# Designing a minibinder against a DUF1266 protein

The target was a DUF1266 domain-containing protein from Burkholderiaceae.

Target sequence: MSGPVYFVACKNMKKVDREAVLSDPDYDETRYVVTKSSPDCPSMTEGMEKDAMYQFDESNWYRVADRWWAYVDWVVKLSNLVGLDGDIPEQDSTVAFRDIFRYARNNYGTYGPVVSKKLADDFALWDERARTLGDEDFYYYYGMVRDMFEMAAEGGACWLQSW

Starting binder sequence: SDEVEISFRFLKFVLVMIKNRARNRGDDDVYELARYLIDVVEDIDEHSDEDSLRIVPGGGDPDLQFLLAQLRRIARSNGEEELLRILYQ

Backbone model:
Amino acid sequence: MSGPVYFVACKNMKKVDREAVLSDPDYDETRYVVTKSSPDCPSMTEGMEKDAMYQFDESNWYRVADRWWAYVDWVVKLSNLVGLDGDIPEQDSTVAFRDIFRYARNNYGTYGPVVSKKLADDFALWDERARTLGDEDFYYYYGMVRDMFEMAAEGGACWLQSW
Amino acid sequence: SDEVEISFRFLKFVLVMIKNRARNRGDDDVYELARYLIDVVEDIDEHSDEDSLRIVPGGGDPDLQFLLAQLRRIARSNGEEELLRILYQ
């Protein structure tokens, strides 16, 4: 079903015993994230252990677009900001926002705290240029995506909410 | 027999890329075709319970056969090799 695009970001997550948590009768899946690797972005989960479960108490939902193709439109505009024409950078590229561009192609996996910090730094570095483009819709979502990675950068994670 | 299956999100990704590159180079024909195809794919996705578009080449739905033909044409004319592989497999 087509619809709004949400990411969830958490902070200050802690690794937990997955079997113990799943055995708890009070298990609430909204308080946990399991590391999910992305084939196209293998370094995206750095700072998280493969297949591990993490507990968090703080999270936010970030509405990044009304539809998936609108999110992709925003990603292409971000690529134009940094001198690309929507091309997907290689996984070893140092280009700003690399892991956002690569994620948009396959929309898999968890952004770990290391990549989230790198992305938050990219957003900080490019903010003045993004604002001075004069595209209010673009800059509104620039702020939403920036805020979610700033949260995940504080020892957390960020992932696409699937329905 | 052989069904073309393609993720809606991947298809929309490629069509948006084609659209924006066409706009940037001033190719109005490709731009308008990509916009049209995005609208058609979105309408199908809104009425589907599945994550993927599925088309049997030569099947009985003429609107789907037309869509497949236009997807193949725009992918070919814009050098989208991964999309072409999927559309001809």

Every structure and binding outcome described here was predicted by computation, and none was measured.

## Helix 1 and its surroundings

After R9P+N24R, the predicted affinity for the target was lower. In binder helix 1, R9 had rested against target W68 and formed a backbone hydrogen bond with it, while N24 had grazed target N80 and D85. The mutant could not be placed reliably, perhaps because proline lacks the amide hydrogen that a backbone donates. The starting design remained the reference, the best design so far and the parent of the next mutant.

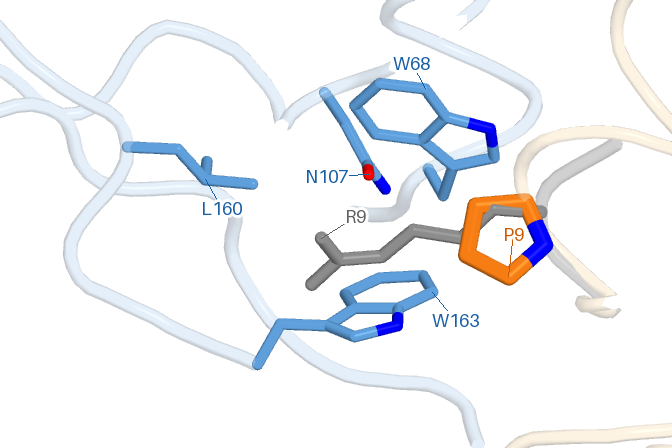
R9P near target W68 and N107, with the old side chain in gray, the new one in orange and target residues in blue. The close-ups each come from a single predicted structure, whose polar contacts are dashed; a bond that most other predictions lack is treated as absent in the text.

For the N24R+E82Q mutant, predicted binding improved. The longer, positive R24 lay against target N80 and formed a salt bridge with target D85. In binder helix 4, Q82 replaced a salt bridge to target R105 with a hydrogen bond. The new charge pair may have helped, but neither change was tested alone. Both entered the reference.

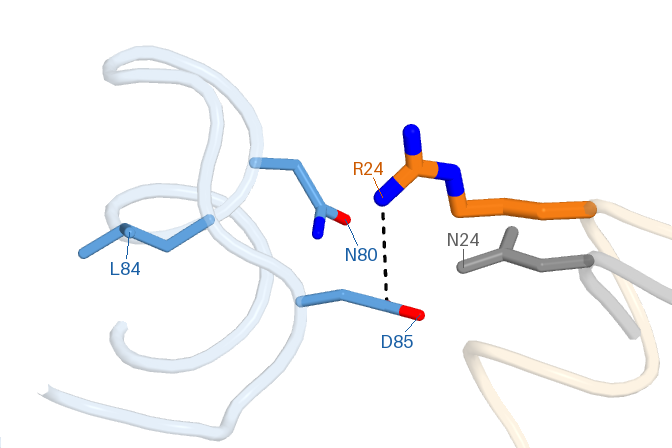
N24R beside target N80, L84 and D85.

With F13N+R23L, modelled binding deteriorated sharply relative to the reference. In helix 1, F13 had nestled against target V72, A104 and R105, whereas R23 had no consistent partner. No reliable pose emerged, plausibly because a small, polar asparagine could not cover the surface vacated by the ring. The pair was discarded.

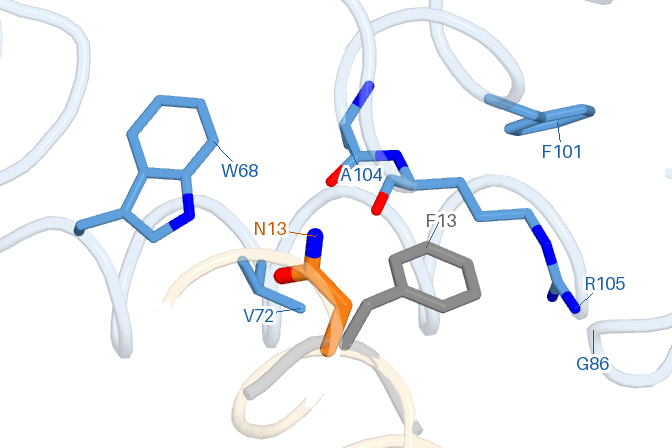
F13N laid onto the earlier design's pose, among target V72, A104 and R105.

Predicted affinity for the F8Y mutant went down steeply, and the change was dropped. F8, in helix 1, had made no lasting contact with the target, yet adding a hydroxyl left the pose uncertain. The contacts did not explain this result.

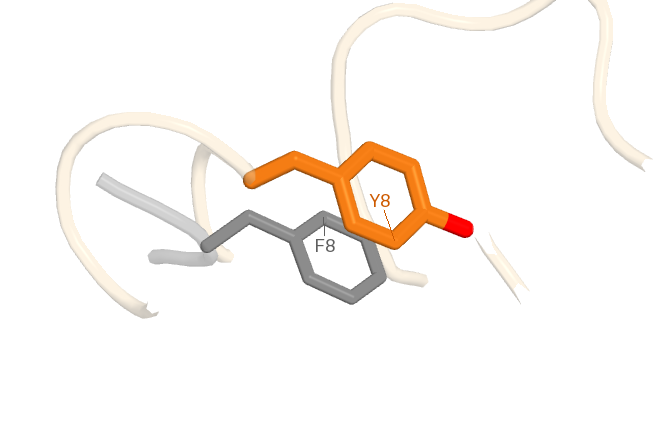
F8Y, with no target residue close enough to be drawn.

After K12M+D49G, the computed affinity was much higher. M12 in helix 1 lay against target W69, as the lysine had, and loop position 49 had no steady target contact in either form. Elsewhere, binder E46 gained a hydrogen bond to target S2, and binder V16 lost touch with target W69. Uncharged methionine may have suited the indole ring better, or glycine may have relaxed the loop. Both changes were carried forward.

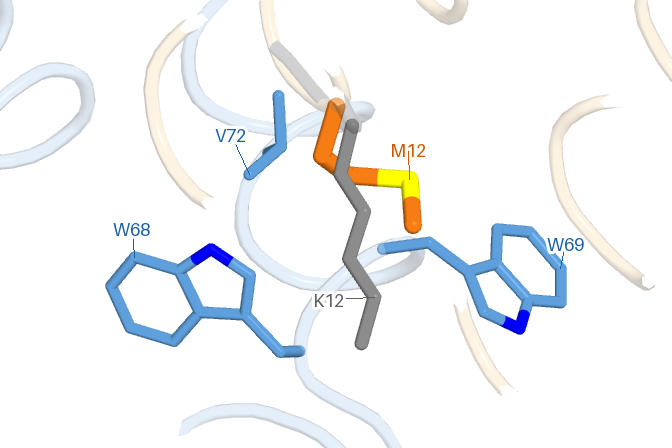
K12M beside target W68, W69 and V72.

For the V16P+E42A mutant, binding was predicted to deteriorate greatly. V16 had pressed against target V72, D73 and V76 from the middle of helix 1, and E42 in helix 2 had formed a salt bridge with target R67. Proline probably distorted the helix, and alanine could not supply the charge. The mutant had no dependable pose and was set aside.

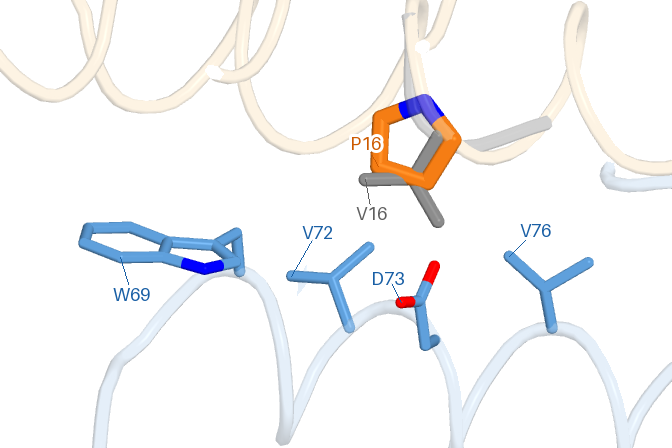
V16P among target W69, V72, D73 and V76.

With R9K+Q82M, predicted binding fell far below that of the reference, which was retained. Binder R9 had contacted target W68 and R105 through N107, and hydrogen-bonded to the backbone of target Y103 and N106. Lysine still touched target W68 and N107, with a backbone hydrogen bond to W68, but lost the bonds to Y103 and N106. Binder M82 also gave up the hydrogen bond to target R105, so either change could have been costly.

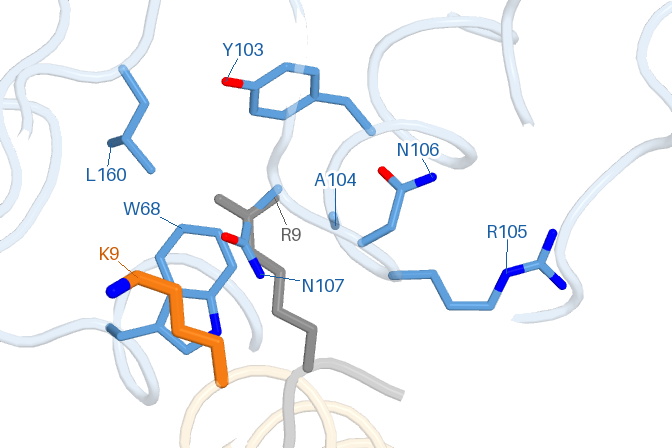
R9K near target W68, Y103, N106 and N107.

## The target's tryptophans and loops

Predicted affinity for the D45M mutant went up. In helix 2, the aspartate had only brushed target M1, whereas methionine settled against target W68. Nearby, binder E42 gained hydrogen bonds to the backbone of target W68 and W69 and packed against W69, although binder E46 lost its bond to target S2. A nonpolar chain seemed to suit the tryptophan and may have helped seat the helix. This mutant became the reference.

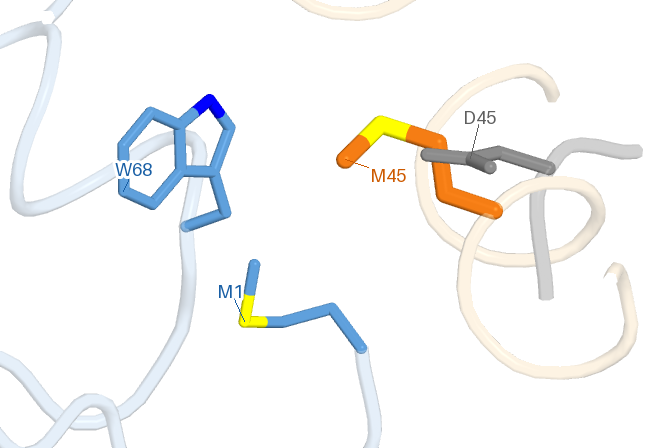
D45M beside target M1 and W68.

After M17E, the modelled affinity was much lower. This helix 1 position still touched target G86, but binder N20 lost contact with target V76. Because target D85 and D87 flank that glycine, the added negative charge was probably repelled. M17 was kept.

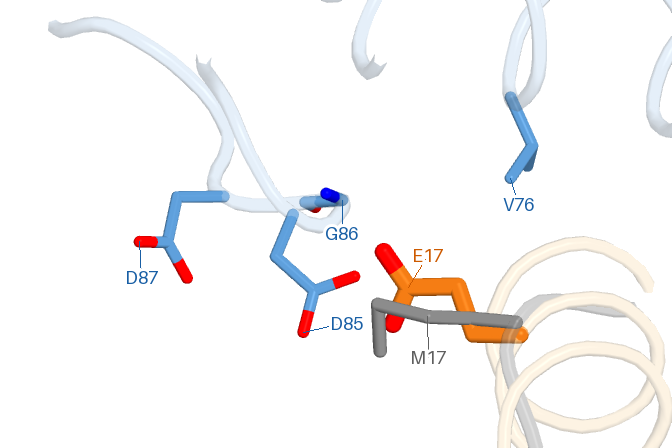
M17E near target V76, D85, G86 and D87.

For the F8Y+R9P mutant, computed binding deteriorated severely. Binder position 8 still had no regular partner. P9 lay against target N106 and N107, without arginine's contact with target W68 or its hydrogen bond to the backbone of target Y103. A new hydrogen bond from binder E42 to target W69 evidently did not compensate, and neither change was kept.

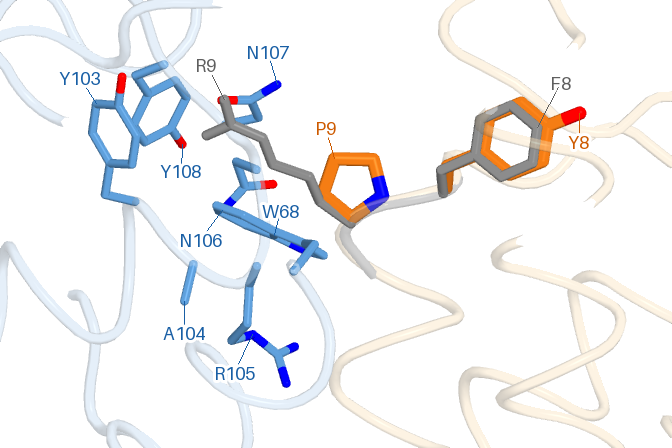
F8Y+R9P with target W68 and Y103 through Y108.

With S7L+D51H, predicted binding was far weaker than that of the reference. Binder S7, in a strand, had skimmed target R105, but neither L7 nor loop residue H51 engaged the target. Binder R9 and F10 lost their hydrogen bonds to the backbone of target Y103 and R105, respectively, and binder V16 exchanged target V76 for W69. These effects suggested an indirect shift of helix 1. The pair was dropped.

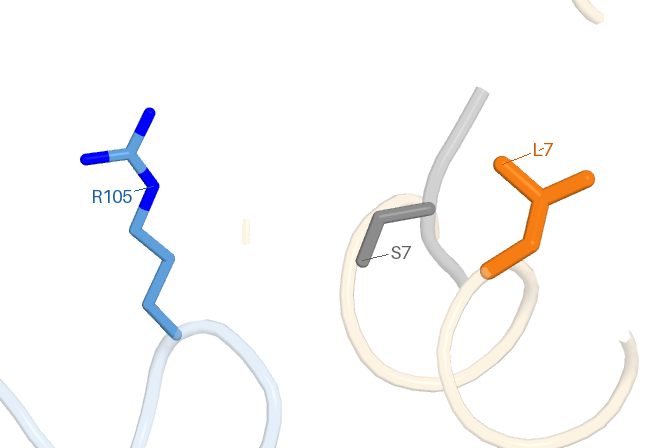
S7L beside target R105.

Predicted affinity for the I38V mutant stayed about the same. Valine, shorter by one carbon, still reached target W69 from helix 2, so the extra carbon apparently contributed little. The reference kept I38.

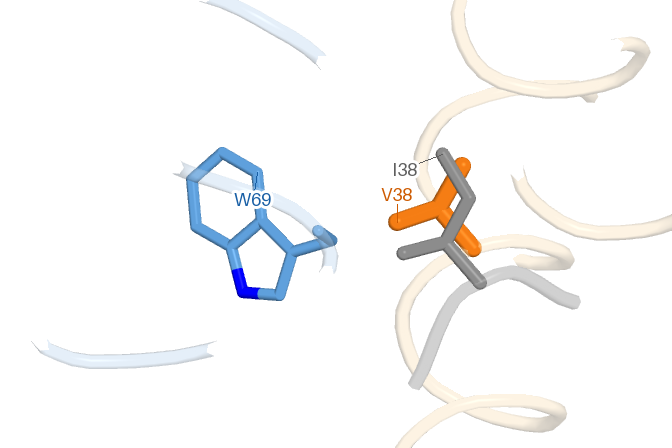
I38V beside target W69.

After R9P alone, the expected affinity was much lower, and R9 was retained. Proline leaned on target R105 and N106 but lost the contact with target W68 and the hydrogen bond to the backbone of target Y103. This change was therefore sufficient for a large predicted loss, probably because proline has neither arginine's reach nor its hydrogen-bond donors.

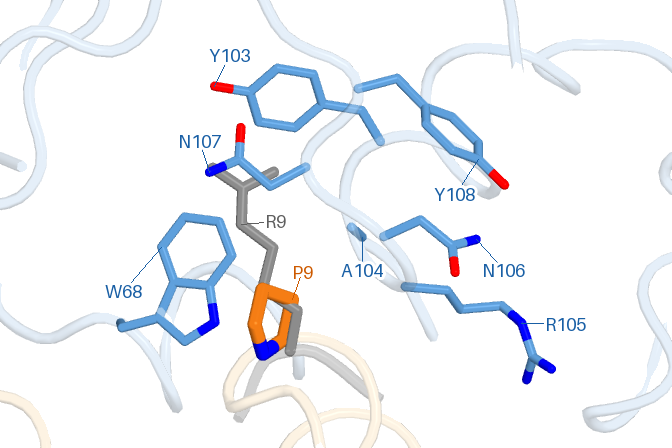
R9P near target W68, Y103, R105 and N106.

For the F10Y mutant, binding was predicted to deteriorate. In helix 1, tyrosine preserved both the packing against target R105 and the hydrogen bond between their backbones. Binder M12 lost contact with target W68, which may have mattered, although the link to the added hydroxyl was unclear. F10 stayed.

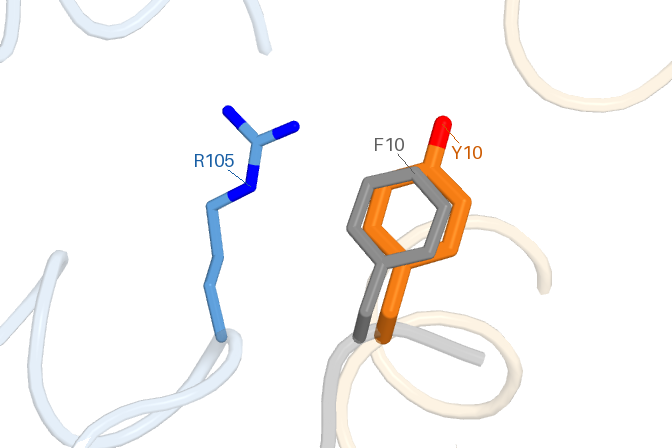
F10Y beside target R105.

## The target's N-terminus and the surface around W68

With I38M+E46V, modelled binding deteriorated relative to the reference. In helix 2, M38 still rested on target W69. V46 kept contact with target S2 and added M1, but gave up the salt bridge to target R67. New hydrogen bonds from binder D39 to target W69 and binder E42 to target S2 were apparently not enough. Either change could have been responsible, and both were discarded.

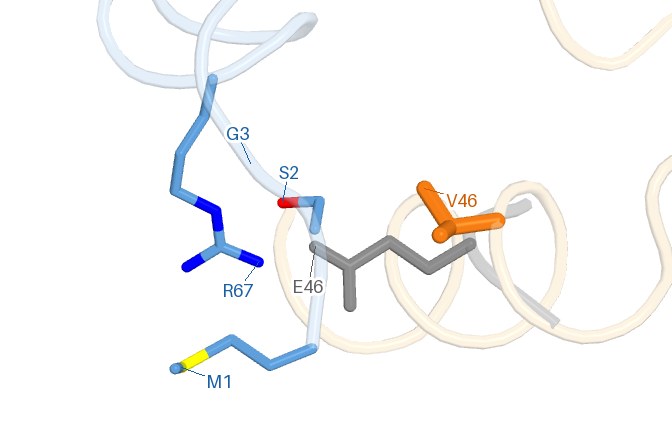
E46V among target M1, S2, G3 and R67.

Predicted affinity for the F10E+M12R mutant went down sharply. In helix 1, F10 had lain against target R105, and M12 against target W68 and W69. Charged replacements probably disrupted this packing, but there was no trustworthy pose to show how. The reference was unchanged.

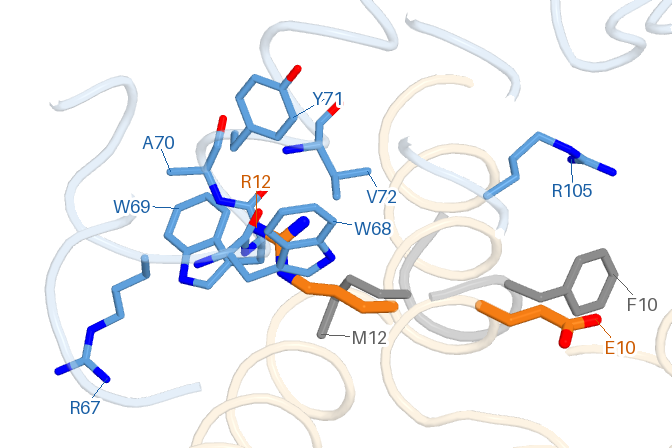
F10E+M12R laid onto the earlier design's pose, near target W68, W69 and R105.

After M45L+E46Q, the computed affinity was about the same, and the pair was not adopted. In helix 2, leucine preserved the nonpolar contact with target W68, while glutamine stayed against target S2 without the salt bridge to target R67. That bridge thus appeared dispensable, unless leucine offset its loss, and its absence alone was a doubtful explanation for I38M+E46V.

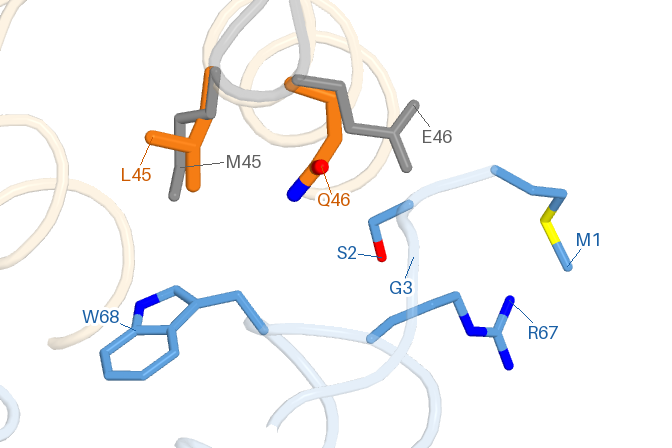
M45L+E46Q near target S2, R67 and W68.

For the R9P+M45E mutant, predicted binding deteriorated greatly. Binder P9 again abandoned target W68 and Y103, lying against N106 and N107. Binder E45 left target W68 to touch target M1 and hydrogen-bond to its backbone, while binder E42 lost its bonds to the backbone of target W68 and W69. Since R9P alone had caused a large predicted loss, the cost of M45E remained unknown. Neither was kept.

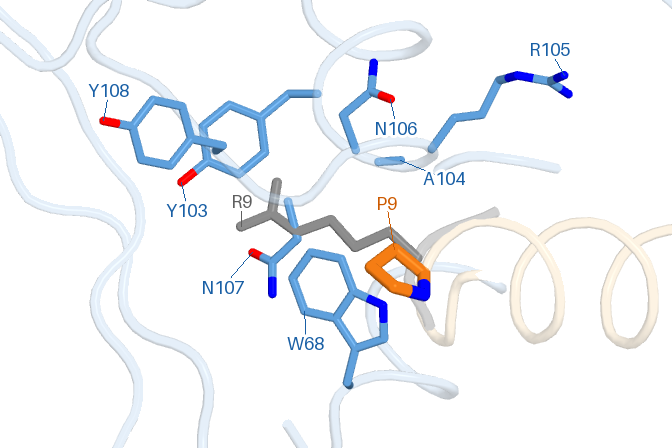
R9P near target W68, Y103, N106 and N107.

## The interface as a whole

The best design carried K12M+N24R+D45M+D49G+E82Q. It had a confidently modelled interface and was predicted to bind far better than the starting design.

Final binder sequence: SDEVEISFRFLMFVLVMIKNRARRRGDDDVYELARYLIDVVEDIMEHSGEDSLRIVPGGGDPDLQFLLAQLRRIARSNGEEQLLRILYQ

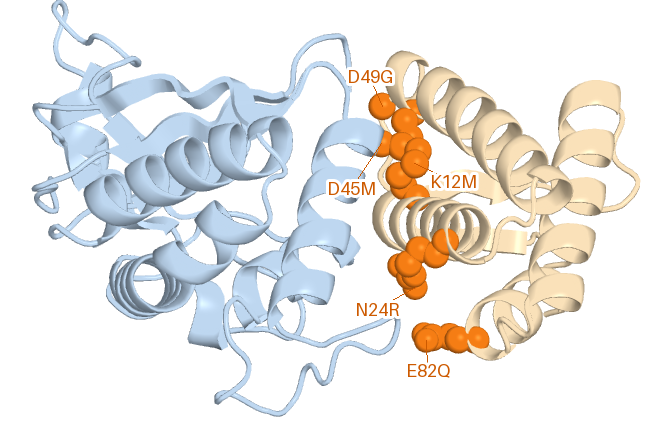
The final complex, with the target in pale blue, the binder in pale orange and the side chains that differ from the start as orange spheres.

The predictions favored nonpolar cover for target W68 and W69, supplied by binder M12, I38 and M45. Valine was tolerated at position 38, as was leucine at 45 alongside E46Q. Binder F13 and V16 extended this surface over target V72 and V76. Early in helix 1, the preferred residues were arginine at 9, reaching the backbone of target Y103, and phenylalanine at 10, against target R105.

The favored design surrounded this packing with polar contacts. Binder K19 and N20 met target D73, and binder R21 and R24 paired with target D85, although only position 24 among these was varied. Uncharged binder M17 lay against the target's acidic loop, and binder E42 hydrogen-bonded to the backbone of the target's tryptophans.

The predictions argued against proline at binder position 9, glutamate at 17 and tyrosine at 8 or 10. With less certainty, because the changes came in pairs, they also disfavored lysine at 9, proline at 16, a small polar residue at 13, charges at 10 and 12, and the combinations S7L+D51H and I38M+E46V.